The target is BioD, the ATP-dependent dethiobiotin synthetase of Rhodopseudomonas palustris, an enzyme of biotin biosynthesis.

Target sequence: MTPRIVVTGTDTDIGKTVFSAGLAGFLQASYWKPVQAGLDGGTDSSRVAALSGLPPQRILPERFRLNTPASPHLAAQIDGVRIELDALDVPQIAGSLVIEGAGGLMVPLNSDTLYIDVFARWNLPVVLCARTALGTINHALLSVEALRRRGIPICGIAFIGDDHRDSEDIICAIGQVRRLGRLPRLDPLDRHTLQAAFKTSFNREDFTS

The starting design, a 63-residue minibinder: VPDLWLDFFSARERERLREALGPDFTADDVYFAFFGEPPDDADDPDDEYEYTDEGERLLRRLR

Computed backbone of the complex, before any changes:
């Protein structure tokens, strides 16, 4: 039982990093953010280090650490590098692994490659994170369609935010995708409240199949 | 026994690590190069998860 899971989202800034931290702790996995765009004010890896309860050595190094908080292709251009598709191949490490993407699915890495192309190459199960806010139905269903069009396995949808069970249910029914659970707003947000929320809101078995 | 901070890197990356750290480098040496401290314990997560200047240069060299 050593799941390897990609965490992506319907958009940027929807709570993927907090979800990834909780999931990595929940599975006792390693965490990898291959491409970090923006370094000032902390990184997603540093946030996972603070929230997951994982030993520091399970937080793996980024492949690209880009200075500008912009779409990866632009951040890479500014830094004078090109992110090639095969530069992001999944490392052959033992144990479970949670890989966090950047932004949503249709995120350019360079002029020829979207991050969804990398997900297709990896062919690993994807957890799609979606907010419970207004407009989520459209974005979630478009994201499911994009993943399926490319043959990418979908582990399920994880919802982030306040309870909107009717929207969550219709997305999963129409999309024919598993509802993994909902990560509620946590106050305070720390490793203890996040760990407790995962135990309450998610089933470990849903991530191992 | 393989360690995450050796197995994570490709064969080419491990060759560049050997050039930078010496022929007998360990997983702990790699971690120390990036963070400037050993990975001996689960440190307080509010602690410093920041690459050293040497670690940033090493990352670029591995590319």
């Amino acid at each position: 039982m050593t799941p390897r899971i990609v965490v992506t989202g319907t958009d940027t800034d929807i709570g993927k990093t907090v979800f990834s931290a909780g999931l990595a702790g929940f599975l006792q996995a390693s965490y990898w953010k291959p491409v970090q765009a923006g370094l000032d004010g902390g990184t997603d890896s540093s946030r996972v280090a603070a929230l997951s309860g994982l030993p520091p050595q399970r937080i793996l190094p980024e492949r690209f650490r880009l200075n500008t908080p912009a779409s990866p292709h632009l951040a890479a251009q500014i830094d004078g590098v090109r992110i090639e598709l095969d530069a992001l191949d999944v490392p052959q490490i033992a144990g479970s692994l949670v890989i966090e993407g950047a932004g949503g699915l249709m995120v350019p890495l360079n002029s020829d490659t979207l991050y969804i192309d990398v997900f297709a190459r990896w062919n690993l199960p994807v957890v799609l994170c979606a907010r419970t806010a207004l407009g989520t139905i459209n974005h979630a269903l478009l994201s499911v369609e994009a993943l399926r069009r490319r043959g990418i396995p979908i582990c399920g949808i994880a919802f982030i935010g306040d309870d909107h069970r009717d929207s969550e249910d219709i997305i999963c029914a129409i999309g024919q995708v598993r509802r993994l659970g909902r990560l509620p707003r946590l106050d305070p947000l720390d490793r203890h409240t996040l760990q407790a929320a995962f135990k309450t809101s998610f089933n470990r078995e849903d991530f191992t199949s | 026994v393989p360690d995450l901070w050796l197995d994570f890197f490709s064969a080419r990356e491990r060759e560049r690590l050997r050039e930078a750290l010496g022929p007998d480098f360990t997983a702990d040496d790699v971690y120390f190069a990036f963070f400037g401290e050993p990975p001996d314990d689960a440190d307080d997560p509010d602690d410093e998860y920041e690459y050293t200047d040497e670690g940033e240069r090493l990352l670029r060299r591995l590319r």

The site centres on the target's stretch from Pro56 to Arg65. There the target offers exposed backbone, a nonpolar patch where Leu60 and Pro61 join Trp32 and Pro91, and positive charges at Arg63 and Arg65. All structures and effects on binding described here are a model's predictions, presumably reasonable but never measured. Each candidate makes replacements in the baseline, the best binder up to that point.

## Candidate 1

Asparagine in place of Asp3, lysine in place of Arg14, methionine in place of Phe35 and threonine in place of Pro45 are together predicted to be slightly beneficial, and all carry forward. The binder's Asn3 now meets target Gln57, and its Trp5 gains a hydrogen bond to the backbone of target Ile59, while position 45 loses contact with target Arg191. No single replacement can take the credit.

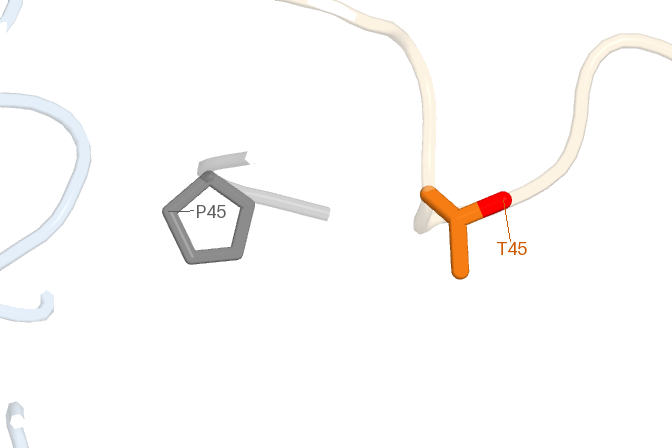
Threonine (orange) in place of Pro45 (gray), with the old binder overlaid on the new pose and no target residue (otherwise blue) near enough to draw. The close-ups each come from a single predicted structure, whose polar contacts are dashed; some don't hold up in repeat predictions, and the text doesn't count them.

## Candidate 2

Glutamine in place of Glu13 is predicted to be strongly deleterious, and the baseline stands. The glutamate, on helix 1, forms a salt bridge with target Arg63, and without it the binder cannot be placed reliably. Glutamine is similar in size but uncharged, which suggests that the charge matters.

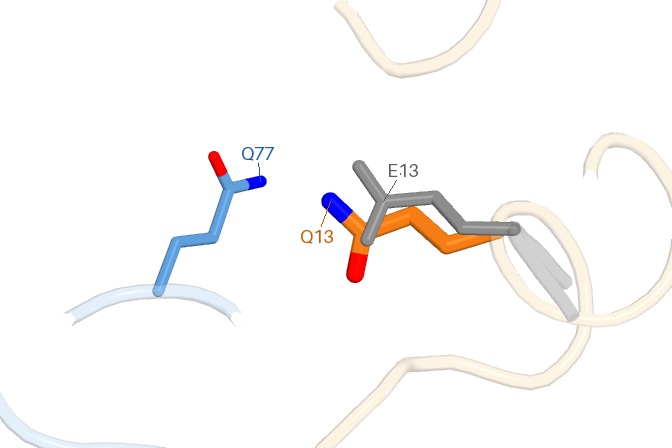
Glutamine in place of Glu13 near target Gln77, with the old binder overlaid on the new pose.

## Candidate 3

Prolines in place of Asp40, Asp41 and Asp53 are predicted to be slightly beneficial and enter the baseline. None of the aspartates has a steady partner, whereas the new loop residue Pro40 rests against target Pro56. That contact, a stiffer backbone or reduced negative charge could each contribute.

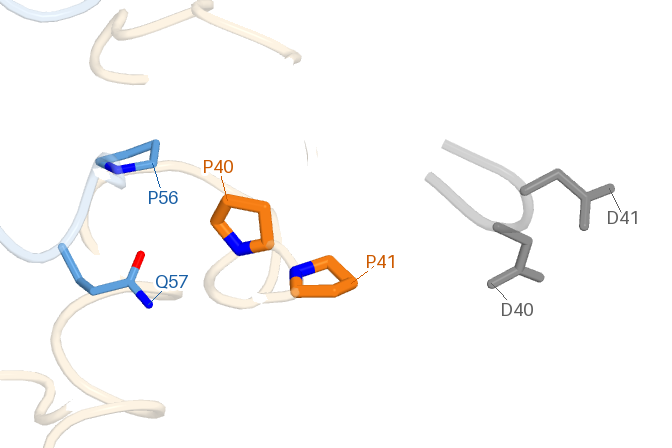
Prolines in place of Asp40 and Asp41 near target Pro56 and Gln57, with the old binder overlaid.

## Candidate 4

Tryptophan in place of Leu4, aspartate in place of Trp5, isoleucine in place of Asp47 and tyrosine in place of Glu56 are predicted to be strongly deleterious and are dropped. The pose becomes uncertain. In the baseline, Trp5 lies against target Gln57, Leu60 and Pro61, while the two acids pair with target Arg191 and Arg65. Losing any of these interactions could be costly.

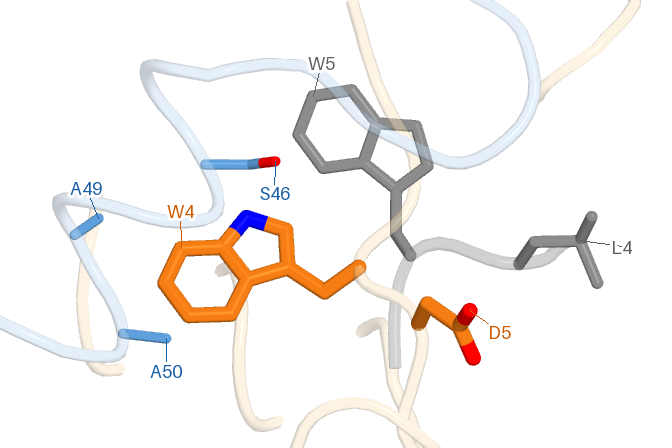
Tryptophan in place of Leu4 and aspartate in place of Trp5 near target Ser46, Ala49 and Ala50, with the old binder overlaid.

## Candidate 5

Lysine in place of Arg16 is predicted to be slightly beneficial and is kept. Neither side chain steadily reaches the target from helix 1, so contacts do not explain the gain.

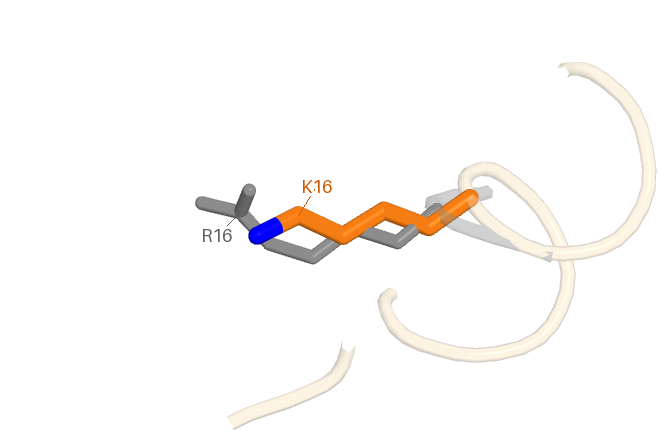
Lysine in place of Arg16, with no target residue near enough to draw.

## Candidate 6

Tyrosine in place of Trp5, histidine in place of Asp7 and phenylalanine in place of Pro40 are predicted to be strongly deleterious, leaving the baseline unchanged. No dependable pose emerges. Tyrosine may be unable to reproduce the tryptophan's packing and hydrogen bonding to target backbone, but losing the proline against target Pro56 could also matter.

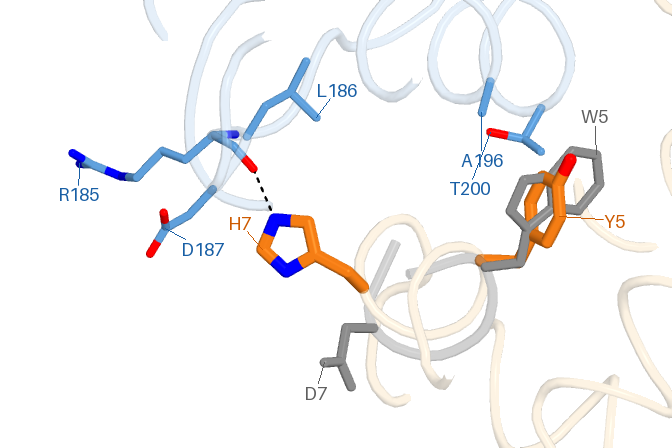
Tyrosine in place of Trp5 and histidine in place of Asp7 near target Arg185, Leu186 and Asp187, with the old binder overlaid.

## Candidate 7

Alanine in place of Asp47 is predicted to be beneficial and gives the new baseline. By this stage the loop aspartate has no steady partner, whereas alanine touches target Pro56. A methyl group probably suits that nonpolar ring better than a carboxylate does.

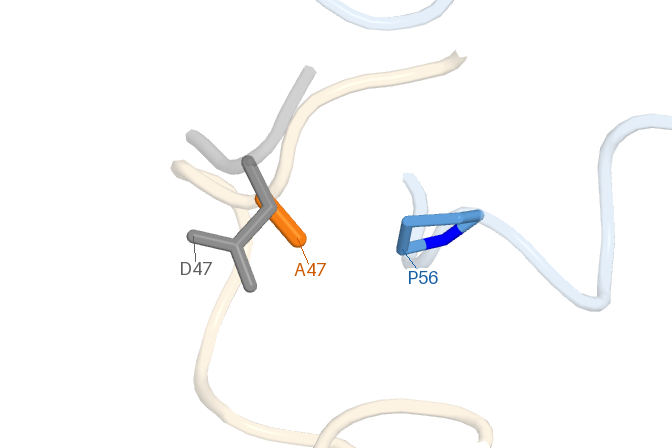
Alanine in place of Asp47 beside target Pro56.

## Candidate 8

Tryptophan in place of Leu4, alanine in place of Phe8, aspartate in place of Pro40 and tryptophan in place of Tyr49 are predicted to be strongly deleterious, and none is kept. The binder's placement is unreliable. Alanine removes the ring covering the target's nonpolar patch, and tryptophan may be too bulky where the tyrosine hydrogen-bonds to the backbone of target Ile59 and Leu60. These effects cannot be separated.

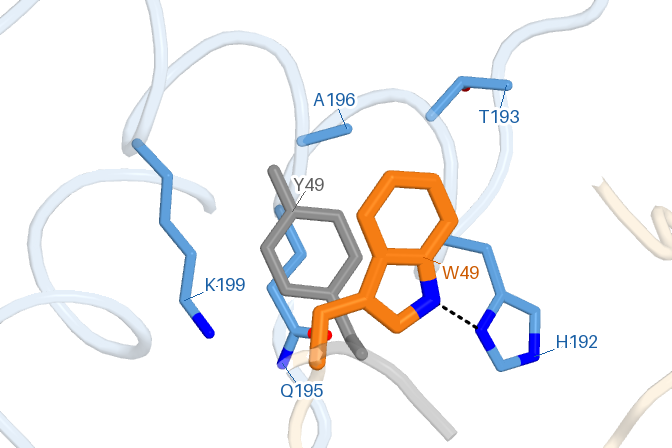
Tryptophan in place of Tyr49 near target His192, Thr193 and Gln195, with the old binder overlaid.

## Candidate 9

Glutamines in place of Phe8 and Glu13, with arginine in place of Glu56, are predicted to be strongly deleterious and are set aside. The binder gives up an aromatic ring and the acids that pair with target Arg63 and Arg65, which plausibly explains why it finds no trustworthy pose.

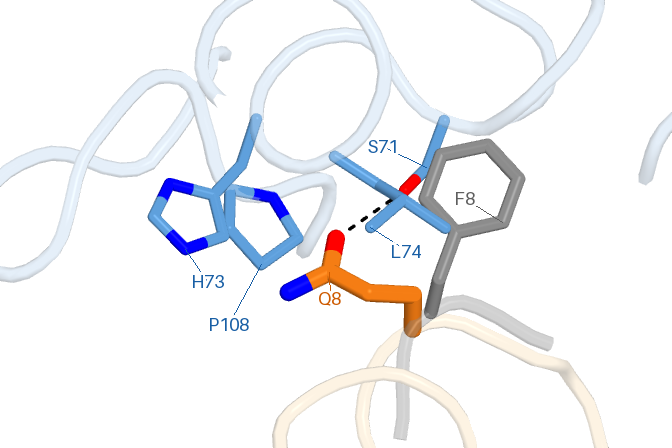
Glutamine in place of Phe8 near target Ser71, His73, Leu74 and Pro108, with the old binder overlaid.

## Candidate 10

Arginine in place of Lys16, histidine in place of Glu37, aspartate in place of Pro41 and proline in place of Thr45 are predicted to be neutral, so the baseline stays. Of these residues only Thr45 contacts the target, by now hydrogen-bonding to its Arg191, which proline merely grazes. Those bonds appear dispensable, unless the other replacements compensate.

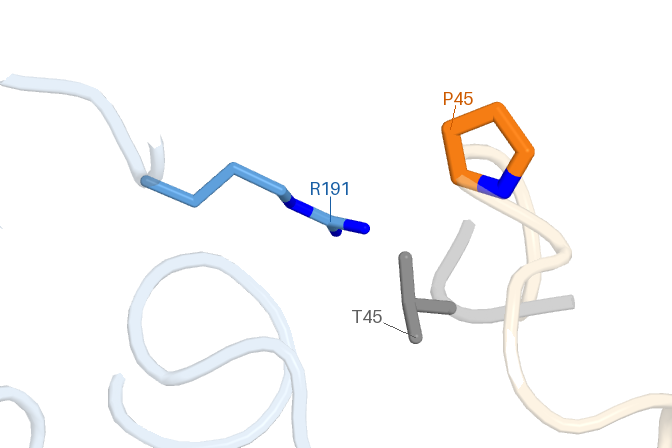
Proline in place of Thr45 near target Arg191, with the old binder overlaid.

## Candidate 11

Arginine in place of Glu37 is predicted to be neutral and is not adopted. This loop position has no steady target contact with either charge, which probably explains the tolerance.

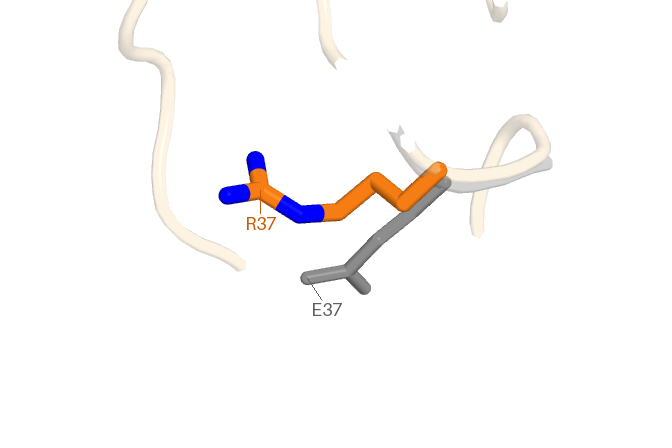
Arginine in place of Glu37, with no target residue near enough to draw.

## Candidate 12

Aspartates in place of Asn3 and Phe8, arginine in place of Lys16 and tryptophan in place of Tyr49 are predicted to be strongly deleterious, and the baseline holds. The pose is too uncertain to interpret. A charge where phenylalanine covered the target's nonpolar patch is a likely liability, as is losing the tyrosine's hydrogen bonds.

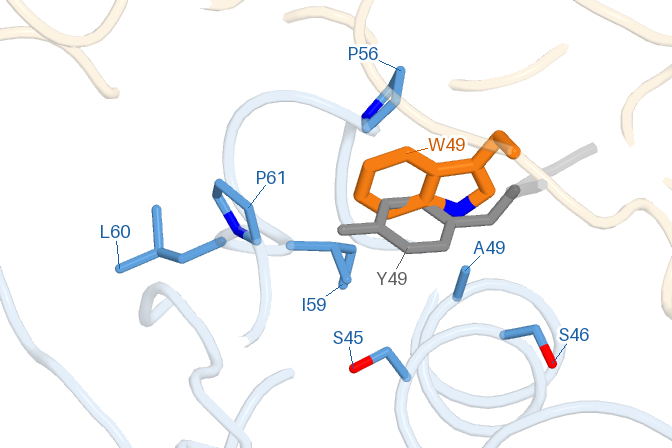
Tryptophan in place of Tyr49 among target Ser45, Ser46, Ala49, Pro56 and Ile59.

## Candidate 13

Glutamine in place of Glu13, proline in place of Thr45, arginine in place of Glu56 and serine in place of the binder's Arg63 are predicted to be deleterious and are dropped. The salt bridges to target Arg63 and Arg65 give way to glancing contacts, a loss that the serine's new hydrogen bonds to target Arg63 apparently cannot offset. A pose survives, however, so binder Glu13 is not always required for one.

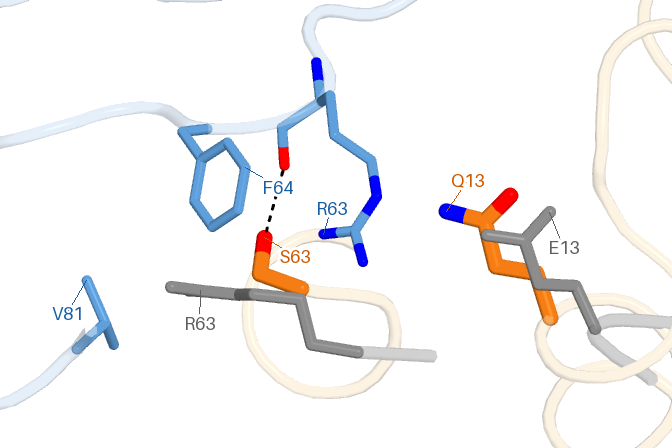
Serine in place of binder Arg63 and glutamine in place of Glu13, with target Arg63, Phe64 and Val81.

## Candidate 14

Tryptophans in place of Val1 and Asp7, with isoleucine in place of Phe8, are predicted to be strongly deleterious and are not kept. Isoleucine still reaches the nonpolar patch but no longer packs against target Arg63, and the new Trp7 only brushes the surface. Binder Tyr51 also loses its hydrogen bond to the backbone of target Glu62. A flat ring may fit position 8 better than a branched chain, though the tryptophans could share the blame.

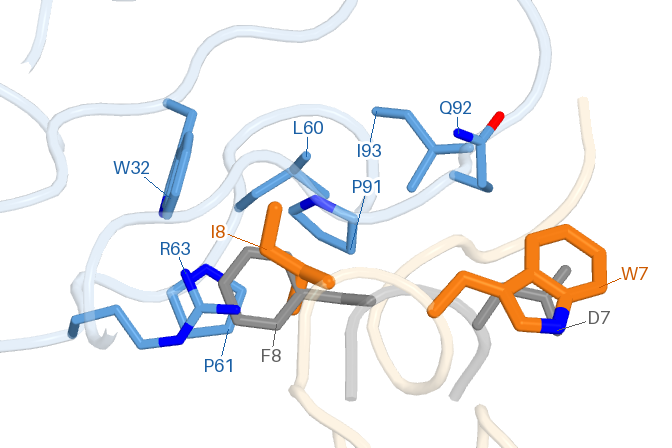
Isoleucine in place of Phe8 and tryptophan in place of Asp7, with target Trp32, Leu60, Pro61, Arg63 and Pro91.

## Candidate 15

Leucine in place of Phe9, glutamine in place of Glu13, tryptophan in place of Tyr49 and serine in place of the binder's Arg63 are predicted to be strongly deleterious, so the baseline remains. All four original residues contact the target, and the candidate has no reliable pose. The glutamine might suffice, as in candidate 2, so little can be inferred about the others.

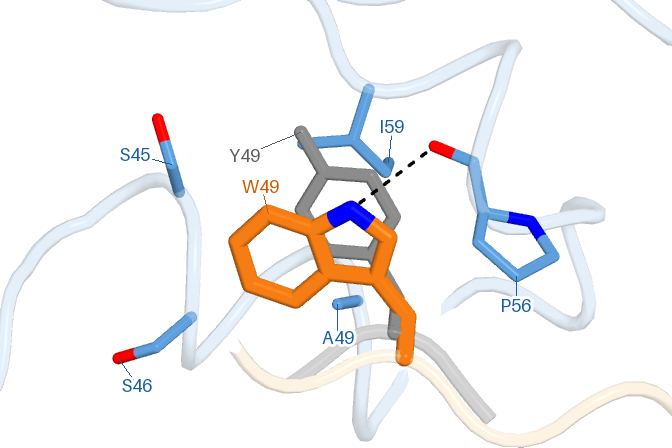
Tryptophan in place of Tyr49 near target Ser45, Ser46, Ala49, Pro56 and Ile59, with the old binder overlaid.

## Candidate 16

Tyrosines in place of Phe8 and Leu59, leucine in place of Pro40 and tryptophan in place of Tyr51 are predicted to be deleterious and are set aside. The new tyrosines add hydrogen bonds to target Trp32 and target backbone. However, binder position 51 loses both hydrogen bonds to target Glu62, and position 40 leaves target Pro56. The losses seem to outweigh the gains.

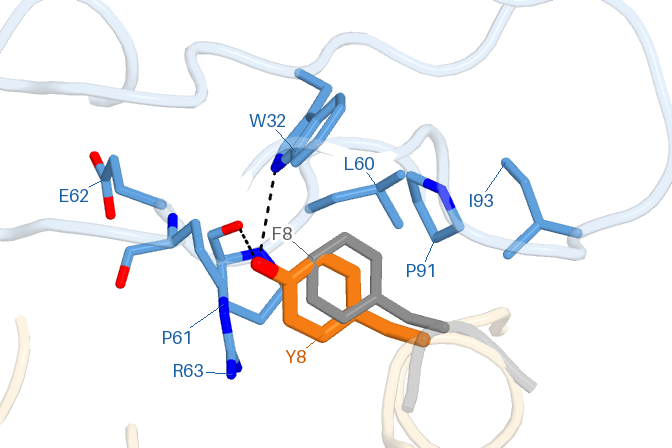
Tyrosine in place of Phe8 among target Trp32, Leu60, Pro61, Arg63 and Pro91.

## Candidate 17

Alanine in place of the binder's Phe32 is predicted to be neutral and is not carried forward. Neither residue makes steady contact from helix 2, so the ring appears unnecessary to the interface.

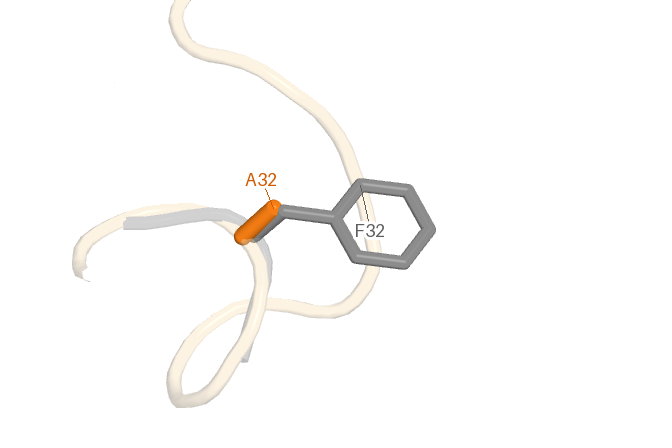
Alanine in place of Phe32, with no target residue near enough to draw.

## The resulting design

Candidate 7 is the best overall and also carries the replacements from candidates 1, 3 and 5. It is predicted to be far better than the starting design, and its interface is modelled with confidence.

Final sequence: VPNLWLDFFSAREKEKLREALGPDFTADDVYFAFMGEPPPPADDTDAEYEYTPEGERLLRRLR

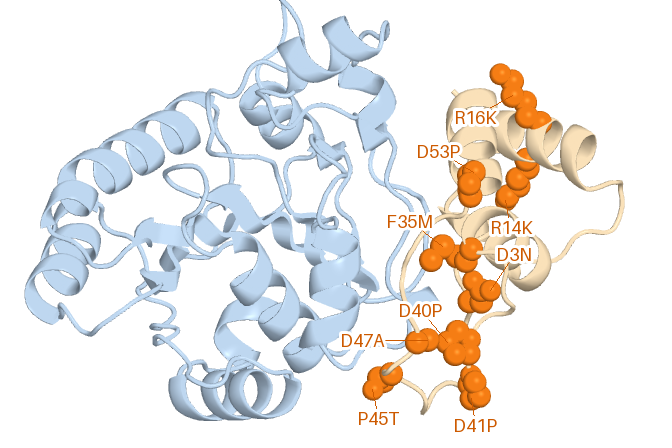
The final complex, with the target pale blue, the binder pale orange and side chains that differ from the start as orange spheres.

The predictions favor a binder with aromatic loop residues along the site. Its Phe8 covers the nonpolar patch, while its Trp5, Tyr49 and Tyr51 combine packing with hydrogen bonds to target backbone. They also favor glutamates at binder positions 13 and 56, facing target Arg63 and Arg65, and compact nonpolar residues, Pro40 and Ala47, against target Pro56. Among these, only Glu13 and Ala47 are supported by single replacements; the rest are inferred from contacts and grouped changes.

Binder positions 32 and 37 appear to leave room for variation. The changes to avoid, on these predictions, are neutralizing or reversing the two paired acids, removing the ring at position 8, and exchanging the interface aromatics merely for more bulk or extra hydrogen bonds.